# Exploring a minibinder's interface with a Mut7-C RNase domain protein

The starting design was a 68-residue minibinder that laid its second helix across a Mut7-C RNase domain-containing protein from unclassified Candidatus Omnitrophota.

Target sequence: MKFLATAELGRLCKWLRILGYDCEYCAAPVEESLTSLKIRSLQEDRVVLTRNVRFGKRSGYKVVRVESDFVEDQLRGVLEDLKLKIDEDAMFTRCTLCNLVLEHIDKEDAEGKVPQFVYETSADFVKCAKCGRIYWHGSHWGNVKEYIDGIRS

Starting binder: NEEGLSPEERFQRLYRKFSEAEERGEFNNPAYAEYAFQELAQAFMELSEEYRERVEDRLREFFERLRQ

In silico complex, binder last:
């Protein structure tokens, strides 16, 4: 499932990317971009995420209204409304900045590109082909399940 | 990020943000702790070599606290 988040939902968009979802972000004000957002939703098959009431539920495109100011509640609401399950294997597989799927790189290719103490403590590195950011999967991976349980409650 | 911020100013803002989040107990959420690690490390690598040398111990101590 793919998303299109309106300007006020930048933090939600980032967290959907952390969960492995393709979420595009439109920074332009909704009132200036309403028609283009609807067209893009249809052309790219994206569910629009918005707090703006001017996005009425209409046939022809998909919209989820986001009610809360708090990102954890927003995320929970989207997952529940769309009956989405969190896939632990999909988490941290997508660049939070560029929305691209991260590519595996050999550990030696990360040397000098992450803090040395990160390099020394992690074995698994991935990279965004667009911005070049290098991400790693460290000992924290086991604790992600606790976050997922917190969202679902 | 914000227009007009130097890499050093951006790192300082992020470090302050996540230090305050730590004080509020927000890193009881391990996905948020992982996100904070990733963002600080990215900002750290954008710093000049000289500035990285000045702040590396502070960053390492921050990461070590989050792992416990």
């Amino acid at each position: 499932m793919k998303f299109l988040a309106t300007a006020e939902l930048g933090r939600l968009c980032k967290w959907l990317r952390i969960l492995g979802y393709d979420c595009e972000y439109c920074a332009a004000p909704v009132e200036e971009s309403l028609t283009s957002l609807k067209i893009r939703s249809l052309q790219e098959d994206r569910v629009v995420l918005t707090r703006n009431v001017r996005f009425g539920k209409r046939s022809g495109y998909k919209v989820v209204r986001v009610e809360s100011d708090f990102v954890e509640d927003q995320l929970r609401g989207v997952l529940e409304d769309l009956k989405l399950k969190i896939d632990e294997d999909a988490m941290f597989t997508r660049c939070t900045l560029c929305n691209l799927v991260l590519e595996h790189i050999d550990k030696e290719d990360a040397e000098g590109k992450v803090p040395q103490f990160v390099y020394e403590t992690s074995a698994d590195f991935v990279k965004c082909a667009k911005c070049g950011r290098i991400y790693w999967h460290g000992s924290h991976w086991g604790n992600v399940k606790e976050y997922i349980d917190g969202i679902r409650s | 990020n914000e227009e007009g911020l130097s890499p050093e100013e951006r790192f300082q803002r992020l470090y302050r943000k996540f230090s305050e989040a730590e004080e509020r107990g927000e890193f009881n959420n391990p996905a948020y702790a992982e996100y904070a690690f990733q963002e600080l490390a990215q900002a750290f690598m954008e710093l000049s070599e000289e500035y990285r040398e000045r702040v590396e111990d502070r960053l390492r101590e921050f990461f070590e606290r989050l792992r416990q």

Helix 2 ran from the target's Trp15 and Tyr147, past Phe92 and the stretch from Arg133 to Trp136, to a loop containing Pro115. Helix 3 covered the target's Phe117.

All structures and binding effects here were computed, and none was measured in the lab. Each candidate added a mutation to the baseline, the best design up to that point.

## E39I

The binder's Glu39, in helix 2, formed a salt bridge with target Arg133. With isoleucine there, predicted binding was about the same, and the baseline stood. Ile39 only grazed target Thr96 and Arg133, while binder Tyr35 lost its hydrogen bond to target Lys14. The salt bridge appeared dispensable.

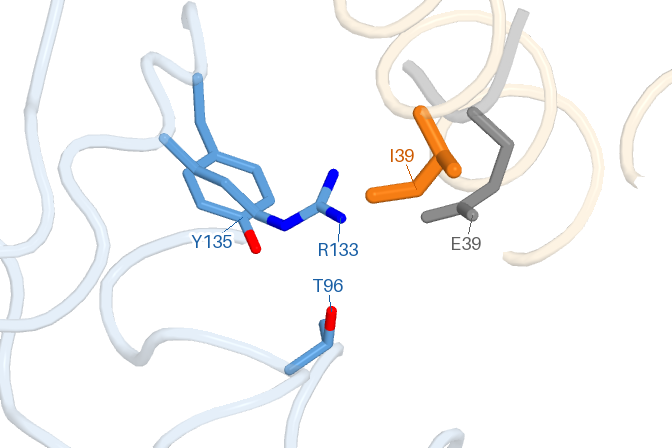
E39I near target Thr96 and Arg133, with the old side chain in gray, the new one in orange and target residues in blue. Throughout, dashed lines are the polar contacts of just the one model drawn; only those that persist from model to model count as bonds in the text.

## P30L

At the start of helix 2, binder Pro30 rested against target Asn143 and Tyr147. Leucine made little difference to predicted binding and was not kept. It retained only the Tyr147 contact, suggesting that the extra bulk found nothing useful to fill.

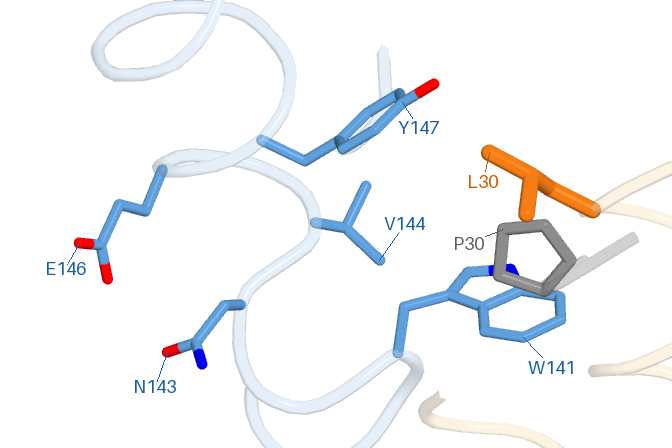
P30L beside target Asn143 and Tyr147.

## N29I

Binder Asn29, in the loop before helix 2, touched target Tyr147. The isoleucine candidate was predicted to bind about as well, so asparagine stayed. Ile29 met target Glu72 instead, apparently an even trade.

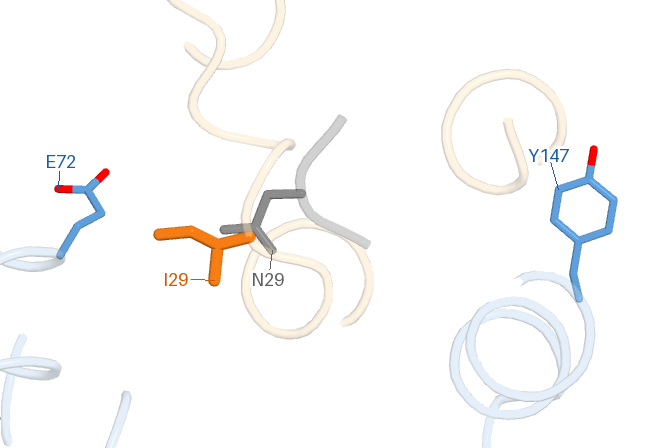
N29I with target Glu72 and Tyr147.

## Q42H

In helix 2, binder Gln42 lay against target Arg133 and hydrogen-bonded to the backbone of Ile134. The histidine candidate was predicted to bind more tightly and became the baseline. His42 preserved both interactions and also reached target Tyr135, so its ring probably fitted this strand more fully.

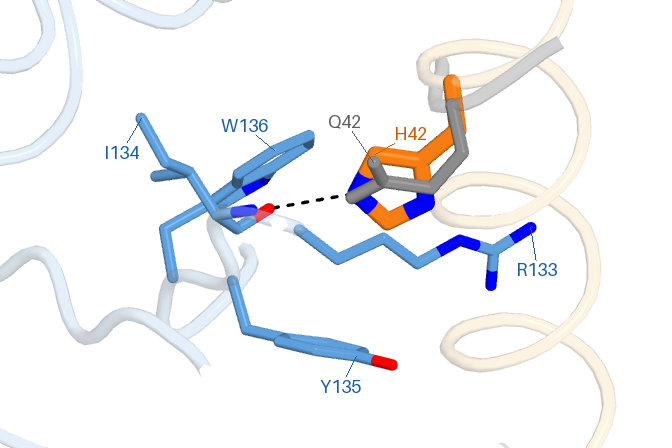
Q42H along target Arg133, Ile134 and Tyr135.

## H42N

Asparagine next replaced binder His42, which spanned the target strand from Arg133 to Tyr135. Predicted binding weakened, and histidine remained. The shorter, neutral side chain lost the backbone hydrogen bond and the Tyr135 contact, seemingly offering little in return.

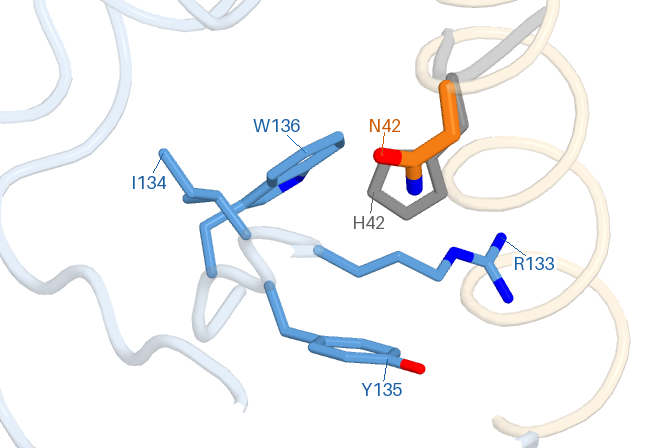
H42N beside target Arg133, Ile134 and Tyr135.

## E34Q

Binder Glu34, in helix 2, contacted target Phe92 and hydrogen-bonded to the backbone of Gly138. Glutamine gave tighter predicted binding and was carried forward. Gln34 kept Phe92, added target Trp141 and moved its hydrogen bond to the backbone of Trp136. A neutral side chain is likely easier to bury among these aromatic rings than a charged one.

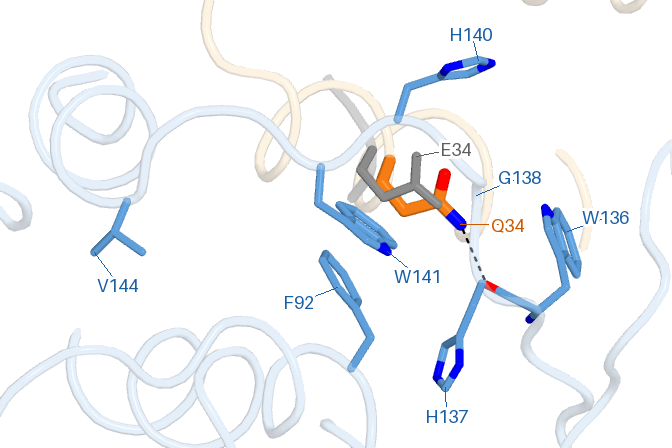
E34Q among target Phe92, Trp136, Gly138 and Trp141.

## A31I

Early in helix 2, binder Ala31 sat among target Trp15, Phe92 and Tyr147. Swapping in isoleucine left predicted binding essentially level, and the baseline held. Ile31 additionally reached target Met91 and Val144, but the broader contact brought no evident benefit.

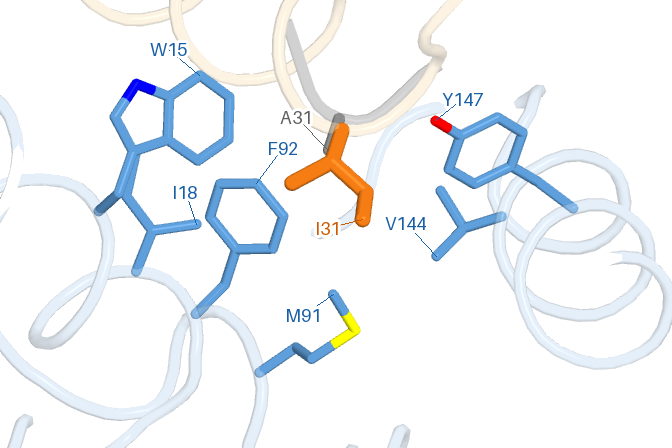
A31I among target Trp15, Met91, Phe92, Val144 and Tyr147.

## F44W

Late in helix 2, binder Phe44 leaned on target Pro115. With tryptophan, the design was predicted to bind more weakly, and the mutation was dropped. Trp44 found no new partner, while distant binder Pro30 lost touch with target Tyr147. The larger ring may have shifted how the helix sat.

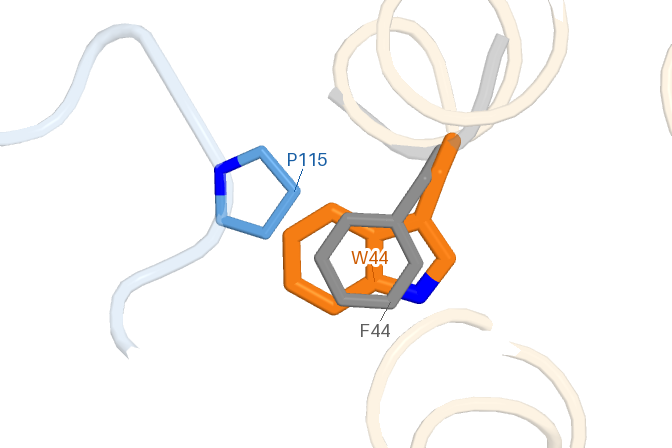
F44W against target Pro115.

## R67Q

Binder Arg67, near the end of helix 3, only brushed target Ser139 and His140. Predicted binding hardly moved with glutamine, which was not adopted. Gln67 did hydrogen-bond to Ser139, but at the interface's edge such a bond may merely replace one to water.

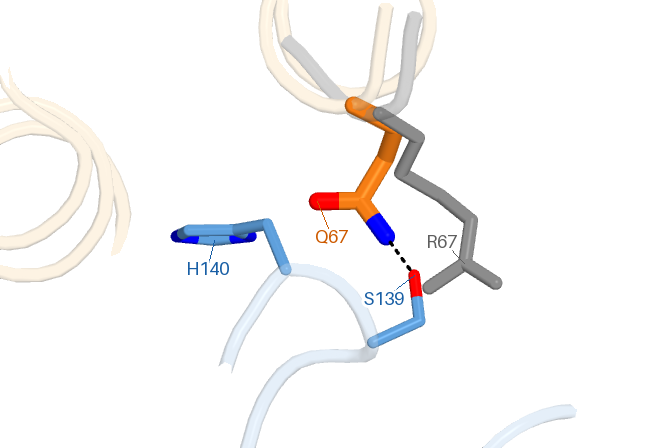
R67Q near target Ser139 and His140.

## F63L

In helix 3, binder Phe63 met target Phe117. The leucine candidate roughly matched the baseline in predicted binding and was set aside. Leu63 still touched Phe117, suggesting that a nonpolar side chain could serve here without being aromatic.

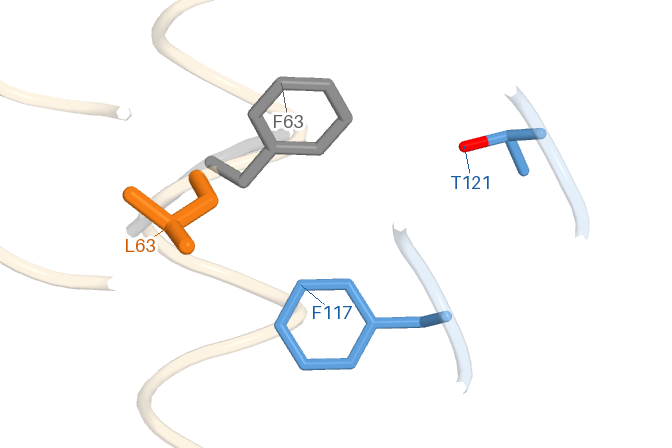
F63L with target Phe117 and Thr121.

## M45E

Binder Met45, in helix 2, lay along target Lys113, Val114 and Pro115. Glutamate weakened predicted binding, so methionine stayed. Glu45 touched the same residues, and placing a charge against valine and proline probably cost more than any attraction to the lysine repaid.

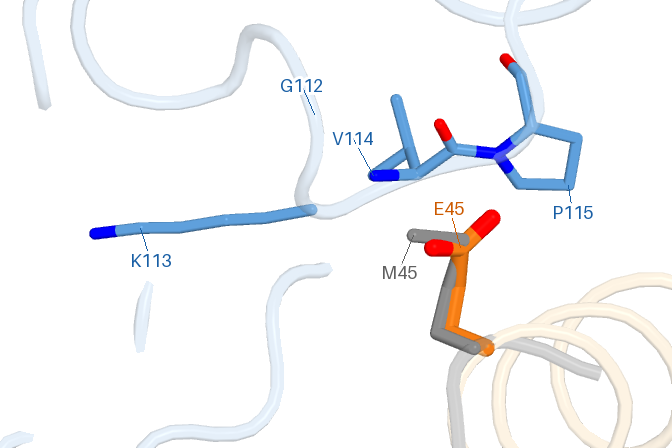
M45E along target Lys113, Val114 and Pro115.

## P30A

Binder Pro30, at this stage touching target Tyr147, was changed to alanine. The candidate was predicted to bind much as before and was not kept. Ala30 contacted target Trp141 instead. Together with the leucine result, this suggested a tolerant position.

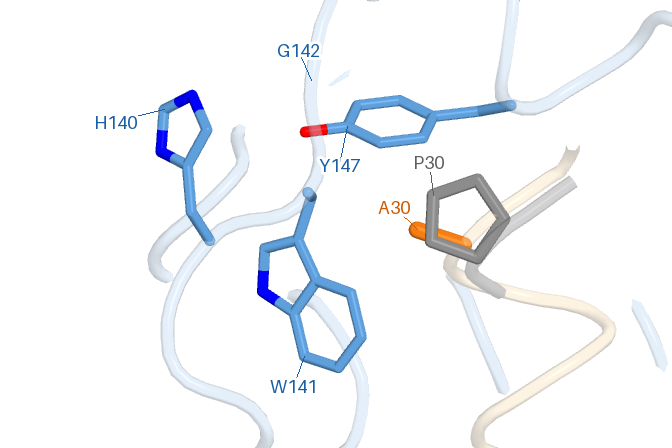
P30A near target Trp141 and Tyr147.

## Q38H

Midway along helix 2, binder Gln38 touched target Tyr135 and Trp136 and hydrogen-bonded to the latter's backbone. Histidine tightened predicted binding and joined the baseline. His38 kept those interactions and added target Phe92, plausibly because a flat ring suited the aromatic surroundings. Shifts elsewhere may also have mattered: helix 3 gained contact with target Val118 and Thr121, while binder Phe37 drew away from target Phe117, Val118 and Trp136.

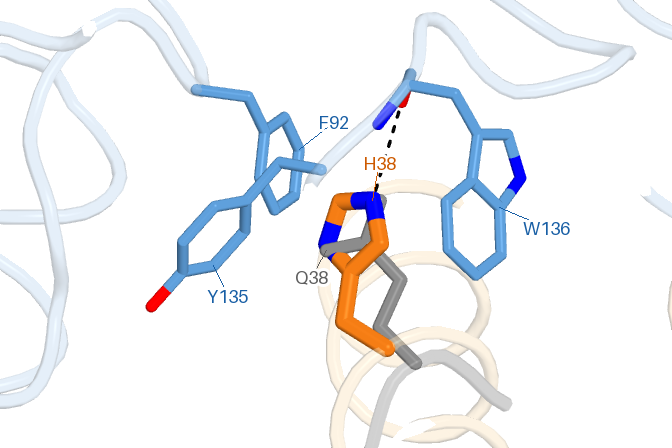
Q38H among target Phe92, Tyr135 and Trp136.

## F37R

Binder Phe37, in helix 2, now made only glancing contact with target Trp136. The arginine candidate was predicted to bind more tightly and took over as the baseline. Arg37 touched Trp136 just as lightly, so the contacts did not explain the gain.

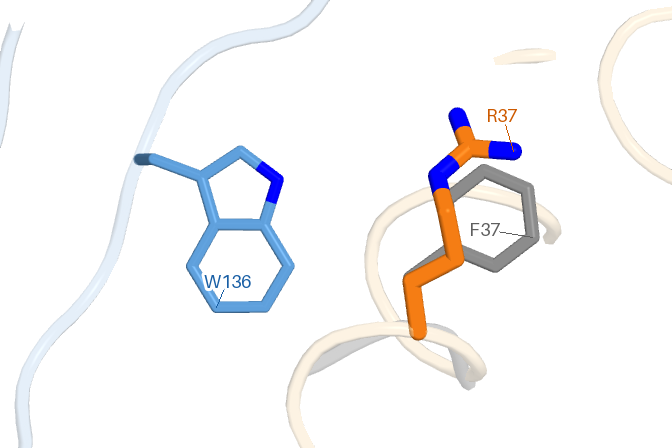
F37R near target Trp136.

## E26D

From the loop before helix 2, binder Glu26 reached target Arg152. Shortening it to aspartate had no clear effect on predicted binding, and glutamate remained. Asp26 had no consistent target partner, implying that the original contact contributed little.

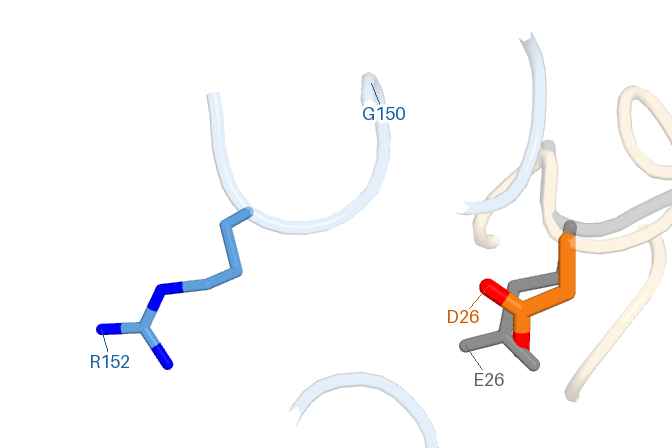
E26D with target Gly150 and Arg152.

## L59F

Binder Leu59, in helix 3, nestled against target Phe117. Phenylalanine led to weaker predicted binding and was discarded. Phe59 still met Phe117, but binder Glu26, Asn29 and Pro30 lost interactions with target Arg152, Asp149 and Tyr147, respectively. The added bulk may have tilted the binder.

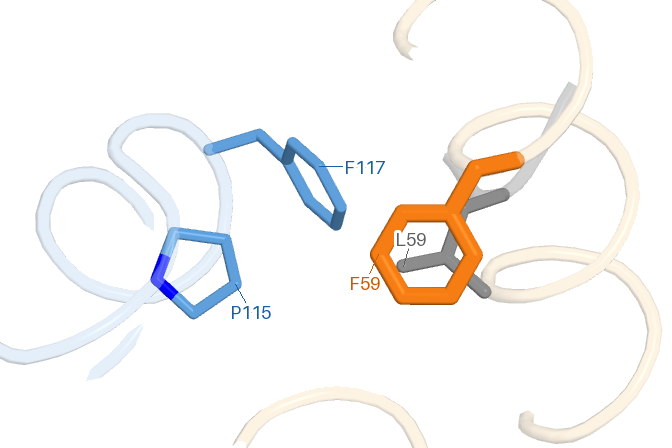
L59F beside target Pro115 and Phe117.

## Q34L

Binder Gln34 touched target Phe92 and Trp141 and hydrogen-bonded to the Trp136 backbone. With leucine, the design was predicted to bind comparably, and glutamine was retained. Leu34 gave up the bond but fitted against target Phe92, Trp136, His137 and Trp141. This supported the idea that being uncharged mattered more here than a particular hydrogen bond.

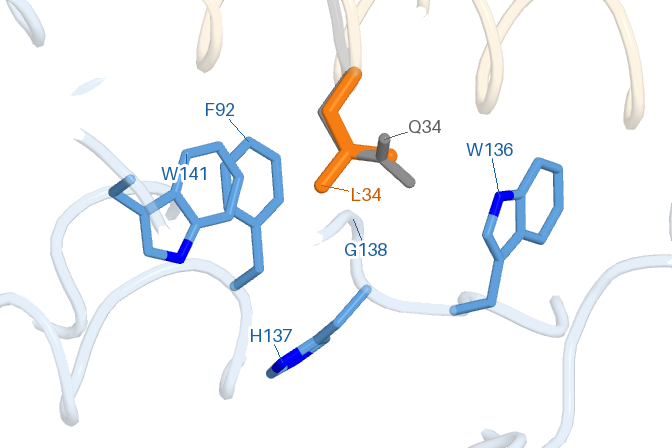
Q34L among target Phe92, Trp136, His137 and Trp141.

## H42D

Binder His42 still contacted target Arg133 and Tyr135 and bonded to the Ile134 backbone. Aspartate left predicted binding about unchanged, so the baseline stood. Asp42 only skimmed Arg133, while the backbone of binder His38 gained a hydrogen bond to that arginine. This bond and charge attraction may have supplied compensation that asparagine lacked, though the two were tried on different baselines.

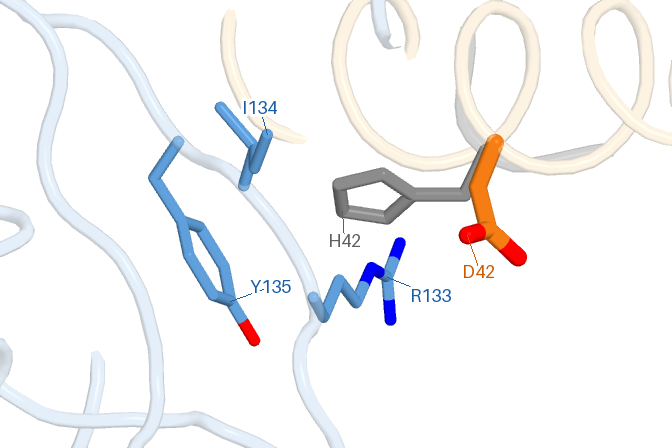
H42D beside target Arg133, Ile134 and Tyr135.

## The final design

The best design combined Q42H, E34Q, Q38H and F37R. It was predicted to bind far more tightly than the starting design, and its interface was modeled with confidence.

Final binder: NEEGLSPEERFQRLYRKFSEAEERGEFNNPAYAQYARHELAHAFMELSEEYRERVEDRLREFFERLRQ

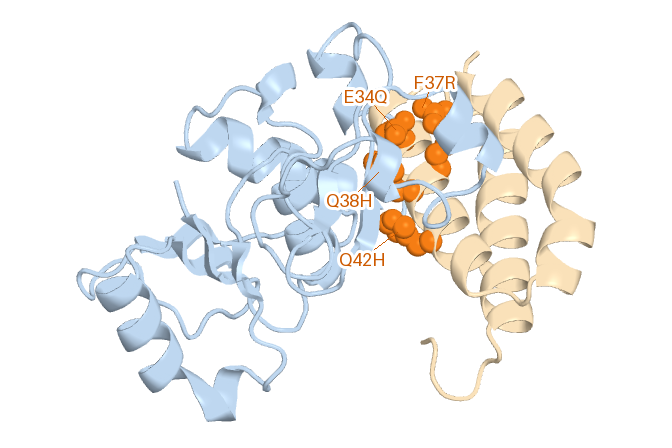
The final complex, with the target in pale blue, the binder in pale orange and the side chains from E34Q, F37R, Q38H and Q42H as orange spheres.

## What this target wants from a binder

The predictions favored a helix that followed the target from Arg133 to Trp136, pairing backbone hydrogen bonds with contacts to nearby aromatic rings. Histidine suited binder positions 38 and 42, although aspartate was comparable at 42. Position 34, beside target Phe92 and Trp141, favored an uncharged side chain, either glutamine or leucine. Arginine was preferred to phenylalanine at 37, for reasons that remained unclear.

Binder positions 44, 45, 59 and 63 provided nonpolar cover for target Pro115 and Phe117. The models supported phenylalanine at 44, methionine at 45, leucine at 59, and phenylalanine or leucine at 63. Binder Tyr32 and Tyr35 covered the area around target Trp15 but were never varied.

The changes to avoid, by these predictions, were extra bulk at binder positions 44 and 59, a negative charge at 45, and asparagine at 42. Mutations at 26, 29, 30, 31, 39 and 67 made little difference, even when they added contacts or removed a salt bridge.